# Substitutions in a nanobody against a Pedobacter frigoris RNA-binding protein

The target, an RNA-binding protein from Pedobacter frigoris (possibly one domain of it): MVKLHVVGFPSHFGEIELLELFSLYVIVDDLYFVTDRNTGLKLGYAFVGLKDEIAADRAIANINGSMIGRNKLKVSLAITRSSK

The starting nanobody, numbered sequentially along the chain: QVQLQESGGGLVQAGGSLRLSCAASGYTSGINLMGWYRQAPGKEREFVAAILSSGITNYADSVKGRFTISRDNAKNTVYLQMNSLKPEDTAVYYCAASRVGGGVRTYWGQGTQVTVSS

Computed backbone of the complex, before any changes:
Amino acid sequence: MVKLHVVGFPSHFGEIELLELFSLYVIVDDLYFVTDRNTGLKLGYAFVGLKDEIAADRAIANINGSMIGRNKLKVSLAITRSSK
Amino acid sequence: QVQLQESGGGLVQAGGSLRLSCAASGYTSGINLMGWYRQAPGKEREFVAAILSSGITNYADSVKGRFTISRDNAKNTVYLQMNSLKPEDTAVYYCAASRVGGGVRTYWGQGTQVTVSS
């Protein structure tokens, strides 16, 4: 599974809206919004899990930088941070 | 859990047609996307077509104009009408269904073989 980091979508977007967007190009294996642990409010970004890197590259190529109204989407490979 | 059962695969001559079906059963509440992927021997799995509960469809460039995806929401069943088949379409075809609710989870069928002879 390859995970994508997704930001820039309209604040009213839910699971269905992101699923529909990505499903134009790839099959989504997993999708979840990041929420504030204390309030439960959405923080404006999501993670999208895909089968492999070929699916990830296809999704990025077709979706990253695209516009929904005035909102510009940013889609990239999720960065795993290491801390010591 | 969602179970997916594919049917309709088989052997067909080039230029021929097949219709694939995939029925979803089990906990089917919230299924939105249904679709098809395929994998040929020695190749990576590739997207073929998808249809959303809204009726929006999408196709891989290699199958546009030849394949048609449709669904029967009452039966939780997706269909893939494959026309003008080519030897290059030979693959195992996998059904997928995505449930939405507290996130998205996608379920996969076992696959059905399609073989197109020249």
């Amino acid at each position: 599974m390859v995970k994508l980091h997704v930001v820039g979508f309209p604040s009213h977007f839910g699971e269905i809206e992101l699923l529909e967007l990505f499903s134009l190009y790839v099959i989504v294996d997993d999708l979840y919004f990041v929420t504030d642990r204390n309030t439960g409010l959405k923080l404006g970004y999501a993670f999208v899990g895909l089968k492999d890197e070929i699916a990830a590259d296809r999704a990025i190529a077709n979706i990253n930088g695209s516009m929904i109204g005035r909102n510009k989407l940013k889609v990239s490979l999720a960065i795993t941070r290491s801390s010591k | 859990q969602v179970q997916l059962q594919e049917s309709g695969g088989g052997l067909v001559q080039a230029g021929g047609s097949l219709r694939l079906s995939c029925a979803a059963s089990g906990y089917t509440s919230g299924i939105n996307l249904m679709g098809w992927y395929r994998q040929a021997p020695g190749k990576e799995r590739e997207f073929v077509a998808a249809i959303l509960s809204s009726g929006i469809t999408n196709y891989a460039d290699s199958v546009k104009g030849r394949f048609t995806i449709s669904r029967d929401n009452a039966k939780n069943t997706v269909y893939l009408q494959m026309n003008s088949l080519k030897p290059e379409d030979t693959a195992v075809y996998y059904c997928a269904a995505s449930r939405v609710g507290g996130g998205v989870r996608t379920y996969w069928g076992q696959g059905t073989q399609v073989t197109v002879s020249s």

Every structure and outcome here is a computed prediction, not a laboratory measurement.

## Round 1: positions 100 and 104

In the binder's CDR3, valine 100 goes to arginine and valine 104 to tyrosine. Val100 rests against target Glu15 and Ile16, while Val104 touches Leu19 and pairs backbones with Leu31.

Applied to the starting parent sequence, these substitutions are predicted to disfavor binding. The variant finds no reliable pose, so neither substitution can be singled out.

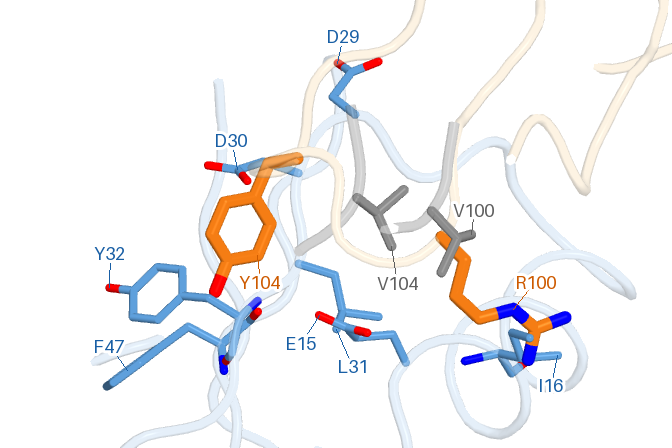
Arg100 and Tyr104 overlaid on the parent's pose near target Glu15, Ile16 and Leu31, with old side chains gray, new ones orange and target residues blue. Throughout, dashed lines are the polar contacts of just the one model drawn; the description keeps to bonds found in a majority of the models.

## Round 2: positions 98 and 100

Serine 98 and valine 100 in CDR3 both go to phenylalanine. Ser98 contacts target Leu19, and Val100 contacts Glu15 and Ile16.

The prediction: a worse binder. Its placement is uncertain, perhaps because the rings crowd the target helix.

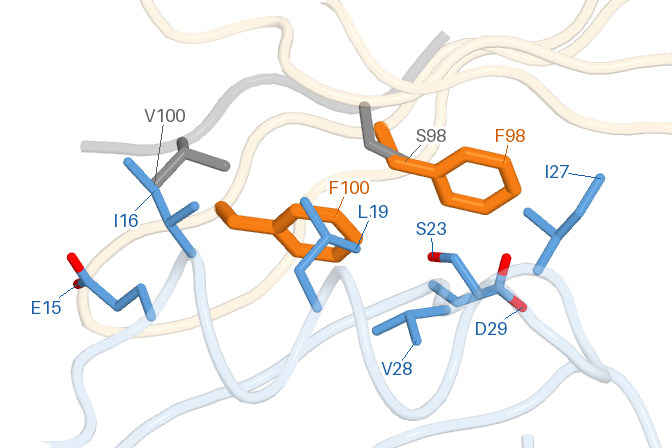
Phe98 and Phe100 overlaid on the parent's pose near target Glu15, Ile16 and Leu19.

## Round 3: positions 105 and 106

Still in CDR3, arginine 105 goes to lysine and threonine 106 to aspartate. Arg105 grazes target Asp29, while Thr106 lies against it and hydrogen-bonds to the backbone of Val28 and Asp29.

With these in place, predicted binding falls. No dependable pose emerges, though a carboxylate beside target Asp29 and Asp30 could be repelled.

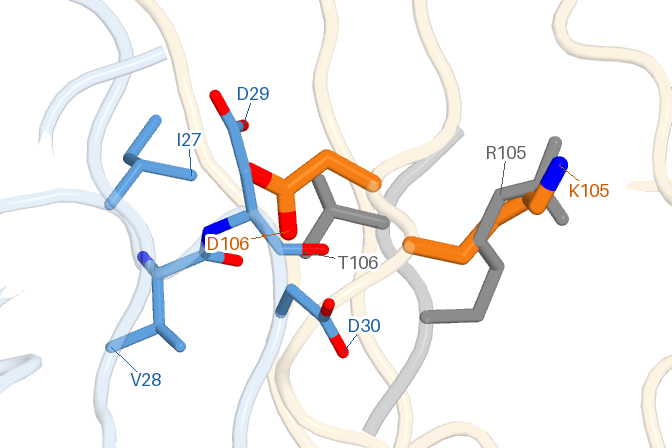
Lys105 and Asp106 overlaid on the parent's pose near target Val28, Asp29 and Asp30.

## Round 4: positions 32 and 103

Asparagine 32 in CDR1 goes to tyrosine, and glycine 103 in CDR3 to arginine. Asn32 touches target Leu19, and the Gly103 backbone hydrogen-bonds to Glu15.

The computed binding verdict is an improvement, making this the parent sequence. Binder Tyr32 covers target Ile16 and Glu20, hydrogen-bonding to the latter. Arg103 forms a salt bridge with Asp30 and leans on the target's own Tyr32. Either gain could outweigh the contacts lost with target Ser23 and Ile27.

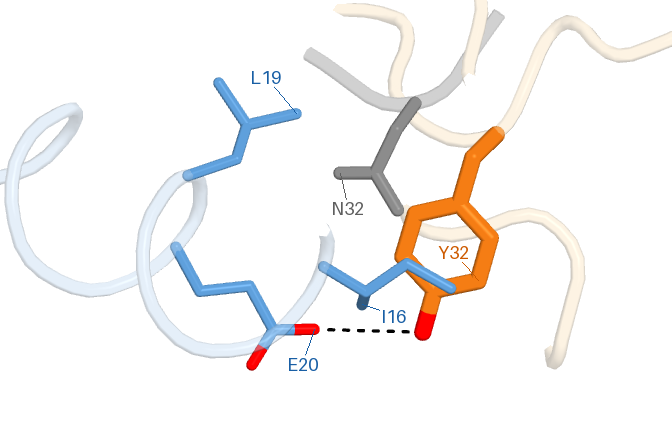
Asparagine 32 to tyrosine, with target Ile16, Leu19 and Glu20.

## Round 5: positions 35 and 104

Consider glycine 35 to tryptophan in CDR1, with valine 104 to isoleucine. Gly35 has no consistent target contact, whereas Val104 touches Glu15, Leu19 and Leu31 and retains its backbone pairing.

Relative to the parent sequence, predicted affinity is greatly lowered. There is no trustworthy pose to explain it; the added bulk may not fit among these particular neighbors.

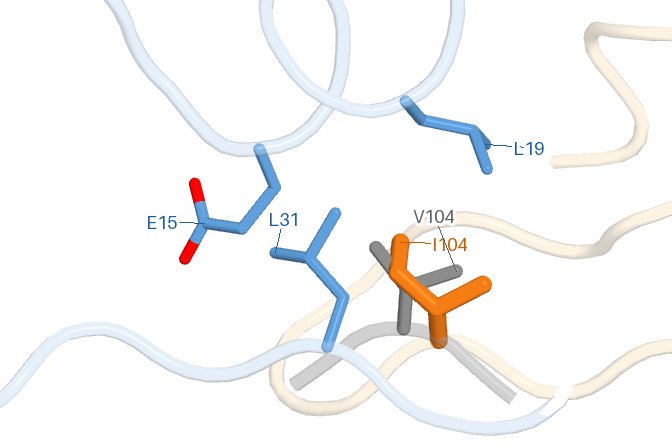
Valine 104 to isoleucine, with target Glu15, Leu19 and Leu31.

## Round 6: positions 98, 103 and 106

Serine 98 goes to glutamate, arginine 103 to lysine and threonine 106 to valine. These residues respectively touch target Leu19, form the salt bridge with Asp30 and hydrogen-bond to the Val28 backbone.

This variant is predicted to be strongly destabilizing for binding. Without a settled pose, the suspects include a charge against greasy Leu19 and the loss of the threonine hydroxyl.

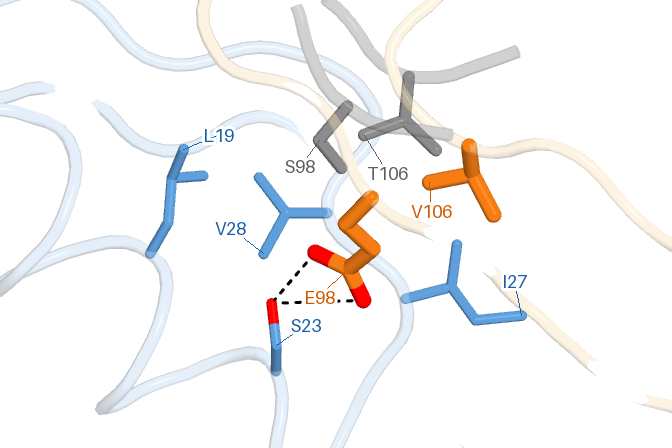
Serine 98 to glutamate and threonine 106 to valine, with target Leu19, Ile27 and Val28.

## Round 7: positions 32, 100 and 102

Tyrosine 32 goes to phenylalanine, valine 100 to aspartate and glycine 102 to alanine. Tyr32 hydrogen-bonds to target Glu20 and shares Ile16 with Val100, while Gly102 skims Glu15.

Applied to the parent sequence, the set is expected to disfavor binding heavily. The pose is unresolved, but phenylalanine cannot make that hydrogen bond, and aspartate probably sits poorly near Ile16 and acidic Glu15.

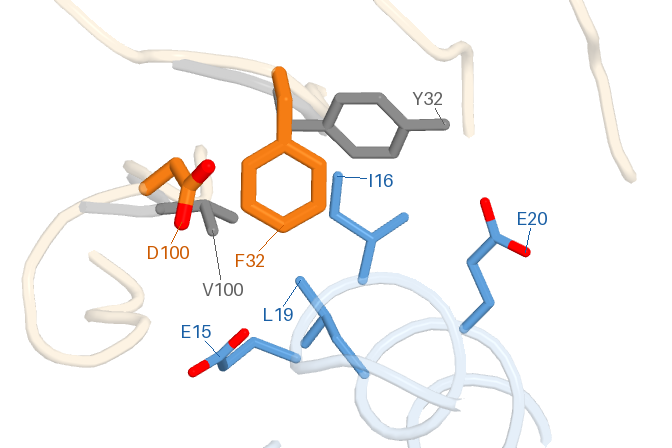
Phe32 and Asp100 overlaid on the parent's pose near target Glu15, Ile16 and Glu20.

## Round 8: positions 33, 35 and 104

Leucine 33 in CDR1 goes to valine, glycine 35 to tryptophan and valine 104 to isoleucine. Leu33 only brushes target Leu19, Gly35 makes no regular contact, and Val104 meets Glu15, Leu19 and Leu31.

The prediction: a better binder, and the new parent sequence. The pose shifts. Val33 reaches target Ser23, while Trp35 hydrogen-bonds to the Ser23 backbone and packs against Ser23 and Ile27. Ile104 meets Leu19, Val28 and Asp30. Binder Ala50 and Leu52 gain Leu24, although Tyr32 loses its bond to Glu20.

Only Val33 separates this variant from round 5, so it makes the difference in this combination, possibly by leaving room for the tryptophan.

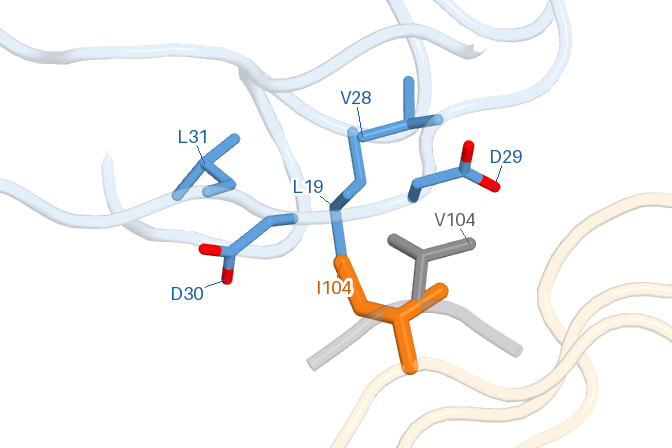
Valine 104 to isoleucine, with the old binder overlaid on the new pose near target Leu19, Val28 and Asp30.

## Round 9: positions 32, 35 and 104

Tyrosine 32 goes to isoleucine, tryptophan 35 to glycine and isoleucine 104 to valine. Tyr32 touches target Leu19, Trp35 holds Ser23 and Ile27, and Ile104 spans Leu19, Val28 and Asp30.

With these in place, predicted binding falls sharply. Ile32 touches target Ile16, Leu19 and Glu20, and Val104 returns to Leu31, but Gly35 replaces none of the tryptophan's contacts. That gap is a likely contributor.

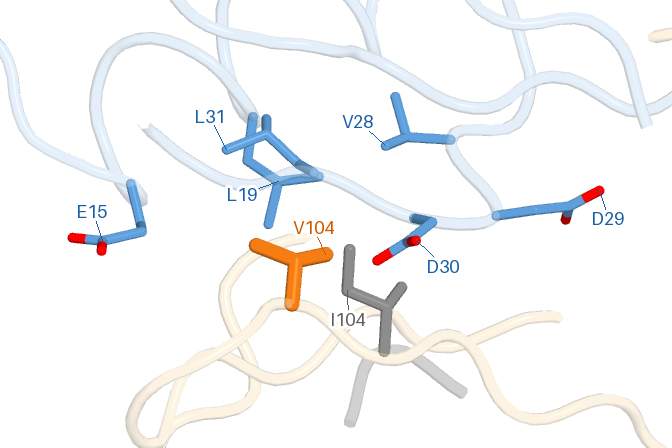
Isoleucine 104 to valine, with target Leu19, Val28, Asp30 and Leu31.

## Round 10: positions 50 and 54

In CDR2, alanine 50 goes to proline and serine 54 to alanine. Ala50 sits against target Leu24, and Ser54 has no lasting contact.

The computed verdict is that binding worsens. Pro50 adds target Ser23 and Ala54 stays uninvolved, while binder Tyr32, Ile56 and Ile104 lose Leu19, Leu24 and Val28 respectively. Proline may distort the strand and unsettle nearby packing.

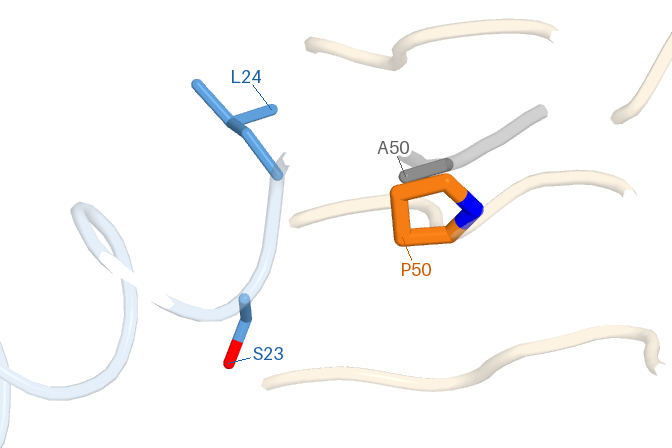
Alanine 50 to proline, with target Ser23 and Leu24.

## Round 11: positions 104 and 106

Consider isoleucine 104 to tyrosine with threonine 106 to leucine. Ile104 contacts target Leu19, Val28 and Asp30, and Thr106 now lies on Ile27.

Predicted affinity is neither appreciably raised nor lowered, so the parent sequence stays. Tyr104 adds target Asp29, Leu31 and a hydrogen bond to the Val28 backbone. Leu106 touches Ile27 and Asp29, but binder Trp108 loses Ile27. Extra contacts need not help, though unlike round 1, this background accommodates Tyr104.

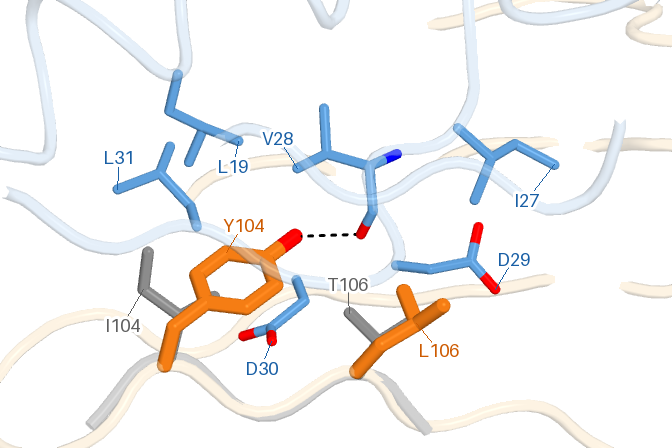
Isoleucine 104 to tyrosine and threonine 106 to leucine, with the old binder overlaid on the new pose near target Leu19, Ile27, Val28 and Asp29.

## Round 12: positions 50 and 106

Alanine 50 goes to valine and threonine 106 to tryptophan. The old residues touch target Leu24 and Ile27, respectively.

The pair is modelled as severely destabilizing for binding. Both keep their partners, but binder Tyr32 loses Leu19, Tyr37 loses Ile27 and Ile104 loses Asp30. The larger side chains may wedge the surfaces apart.

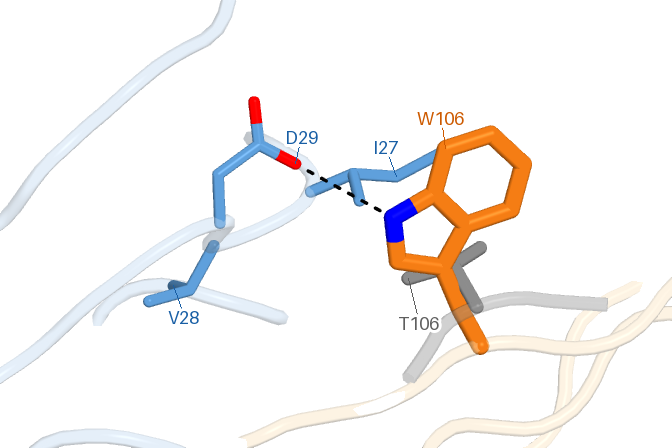
Threonine 106 to tryptophan, with target Ile27, Val28 and Asp29.

## Round 13: positions 58 and 102

Asparagine 58 in CDR2 goes to serine, and glycine 102 in CDR3 to arginine. Asn58 hydrogen-bonds to the target's Leu24 backbone and touches Leu24 and Tyr25; Gly102 has no stable contact.

Applied to the parent sequence, these are predicted to favor binding, and both carry forward. Ser58 keeps the hydrogen bond but releases Tyr25. Binder Phe47 gains Leu24 and Tyr25, and Tyr32 hydrogen-bonds to Ser23. The smaller serine may let Phe47 approach. Arg102 makes no consistent contact, although its charge could complement this acidic face.

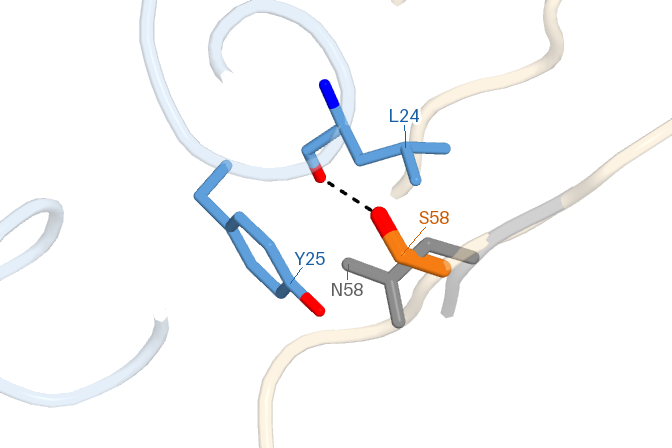
Asparagine 58 to serine, with target Leu24 and Tyr25.

## Round 14: positions 32, 52 and 59

Tyrosine 32 goes to lysine and, in CDR2, leucine 52 to asparagine and tyrosine 59 to phenylalanine. Tyr32 covers target Ile16 and Leu19 and bonds to Ser23. Leu52 touches Glu20 and Leu24, and Tyr59 grazes Arg58.

The prediction: a much worse binder. Lys32 touches only Glu20, Asn52 keeps only Leu24, and Phe59 remains peripheral. Binder Phe47 also loses Leu24 and Tyr25. Reduced hydrophobic packing probably outweighs a new hydrogen bond from binder Ser53 to Glu20.

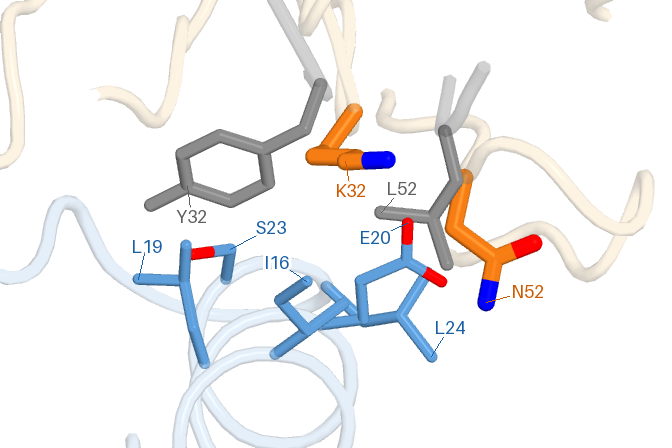
Tyrosine 32 to lysine and leucine 52 to asparagine, with target Ile16, Leu19, Glu20 and Leu24.

## Round 15: positions 32 and 56

Tyrosine 32 goes to tryptophan, and isoleucine 56 in CDR2 to asparagine. Tyr32 engages target Ile16, Leu19 and Ser23, while Ile56 rests on Leu24.

With both in place, predicted binding drops steeply. Trp32 retains only Ile16, Asn56 scarcely reaches Leu24, and binder Val100 loses Leu19. Both target leucines seem less well covered.

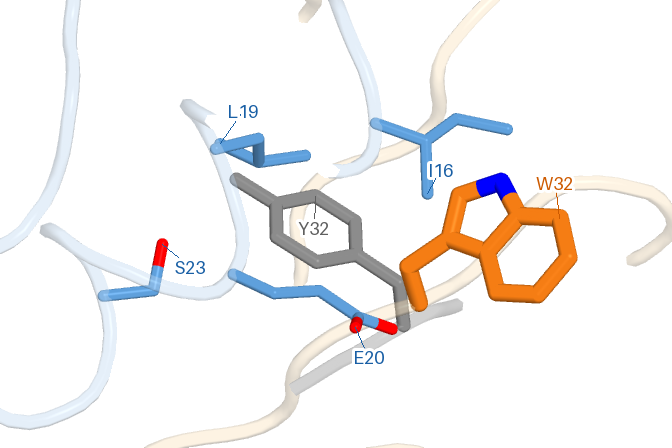
Tyrosine 32 to tryptophan, with target Ile16, Leu19 and Ser23.

## Round 16: positions 52 and 104

Leucine 52 goes to methionine and isoleucine 104 to proline. Leu52 contacts target Glu20 and Leu24, and Ile104 contacts Leu19 and Asp30.

The computed verdict is weaker binding. Pro104 loses Asp30, but Met52 adds Ser23, binder Tyr32 gains packing, and Arg102 pairs backbones with target Leu31. The contacts do not readily explain the decline; proline might strain the loop.

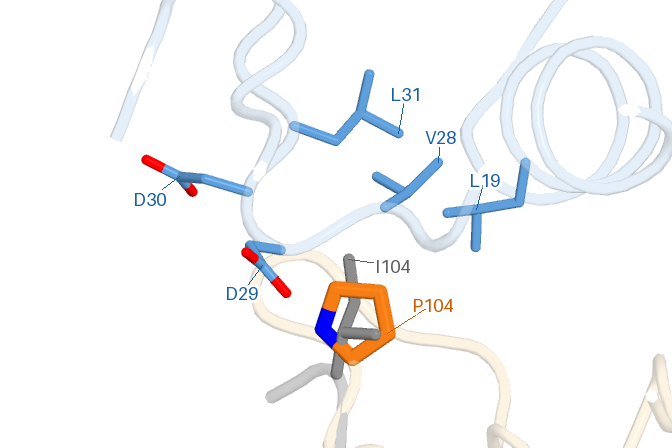
Isoleucine 104 to proline, with target Leu19, Asp30 and Leu31.

## Round 17: positions 57 and 59

Consider threonine 57 to serine with tyrosine 59 to aspartate, both in CDR2. They only skim target Leu24 and Arg58, respectively.

Relative to the parent sequence, predicted affinity is raised, and both are kept. The contacts remain marginal and do not explain the gain. Asp59 might attract target Arg58 from a distance, but no salt bridge appears.

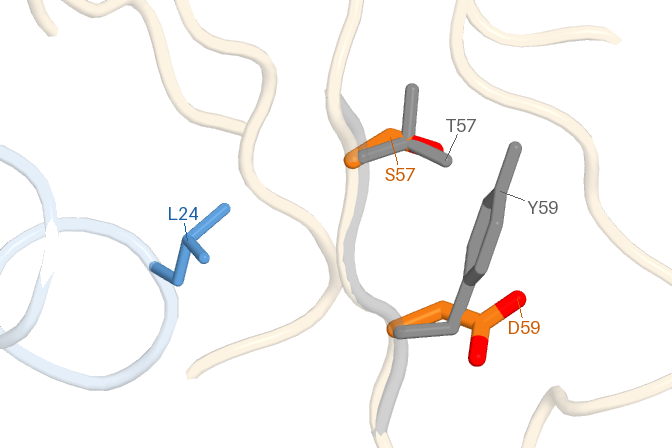
Threonine 57 to serine and tyrosine 59 to aspartate, with target Leu24.

## What the predictions favor

The round 17 design is the best overall, with a confidently modelled interface and far better predicted binding than the start: QVQLQESGGGLVQAGGSLRLSCAASGYTSGIYVMWWYRQAPGKEREFVAAILSSGISSDADSVKGRFTISRDNAKNTVYLQMNSLKPEDTAVYYCAASRVGRRIRTYWGQGTQVTVSS

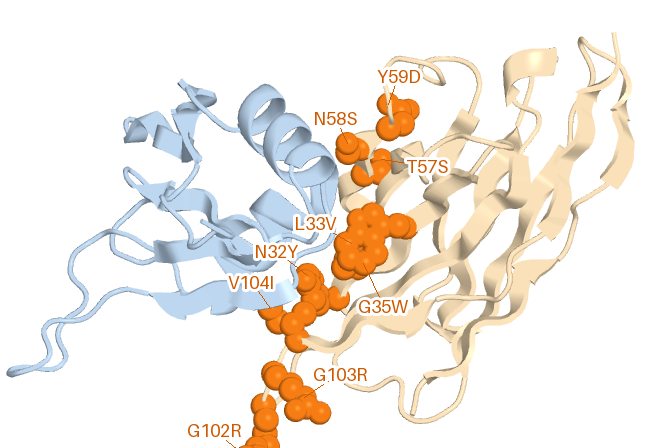
The final complex, with the target pale blue, the binder pale orange and side chains that differ from the start as orange spheres.

The predictions favor covering target Ile16, Leu19, Leu24 and Ile27 with nonpolar side chains, supported by hydrogen bonds to Ser23 and the Leu24 backbone.

In CDR1, that means Tyr32, whose ring and hydroxyl both find partners, and Trp35 accompanied by the smaller Val33. Around target Leu24, the binder uses Phe47, a small Ala50, hydrophobic Leu52 and Ile56, and a compact hydrogen-bonding Ser58. Binder Val100 and Ile104 cover Leu19, while Tyr37, Thr106 and Trp108 join Trp35 around Ile27. Tyr104 with Leu106 is tolerated. Ser57, Asp59, Arg102 and Arg103 are retained without a clear role in the final interface.

The predictions argue against replacing binder Tyr32 or Val100, enlarging Ala50, putting polar residues at 52 or 56, proline at 104, or aspartate or tryptophan at 106. Each was tried alongside other substitutions, so these cautions rest on combinations.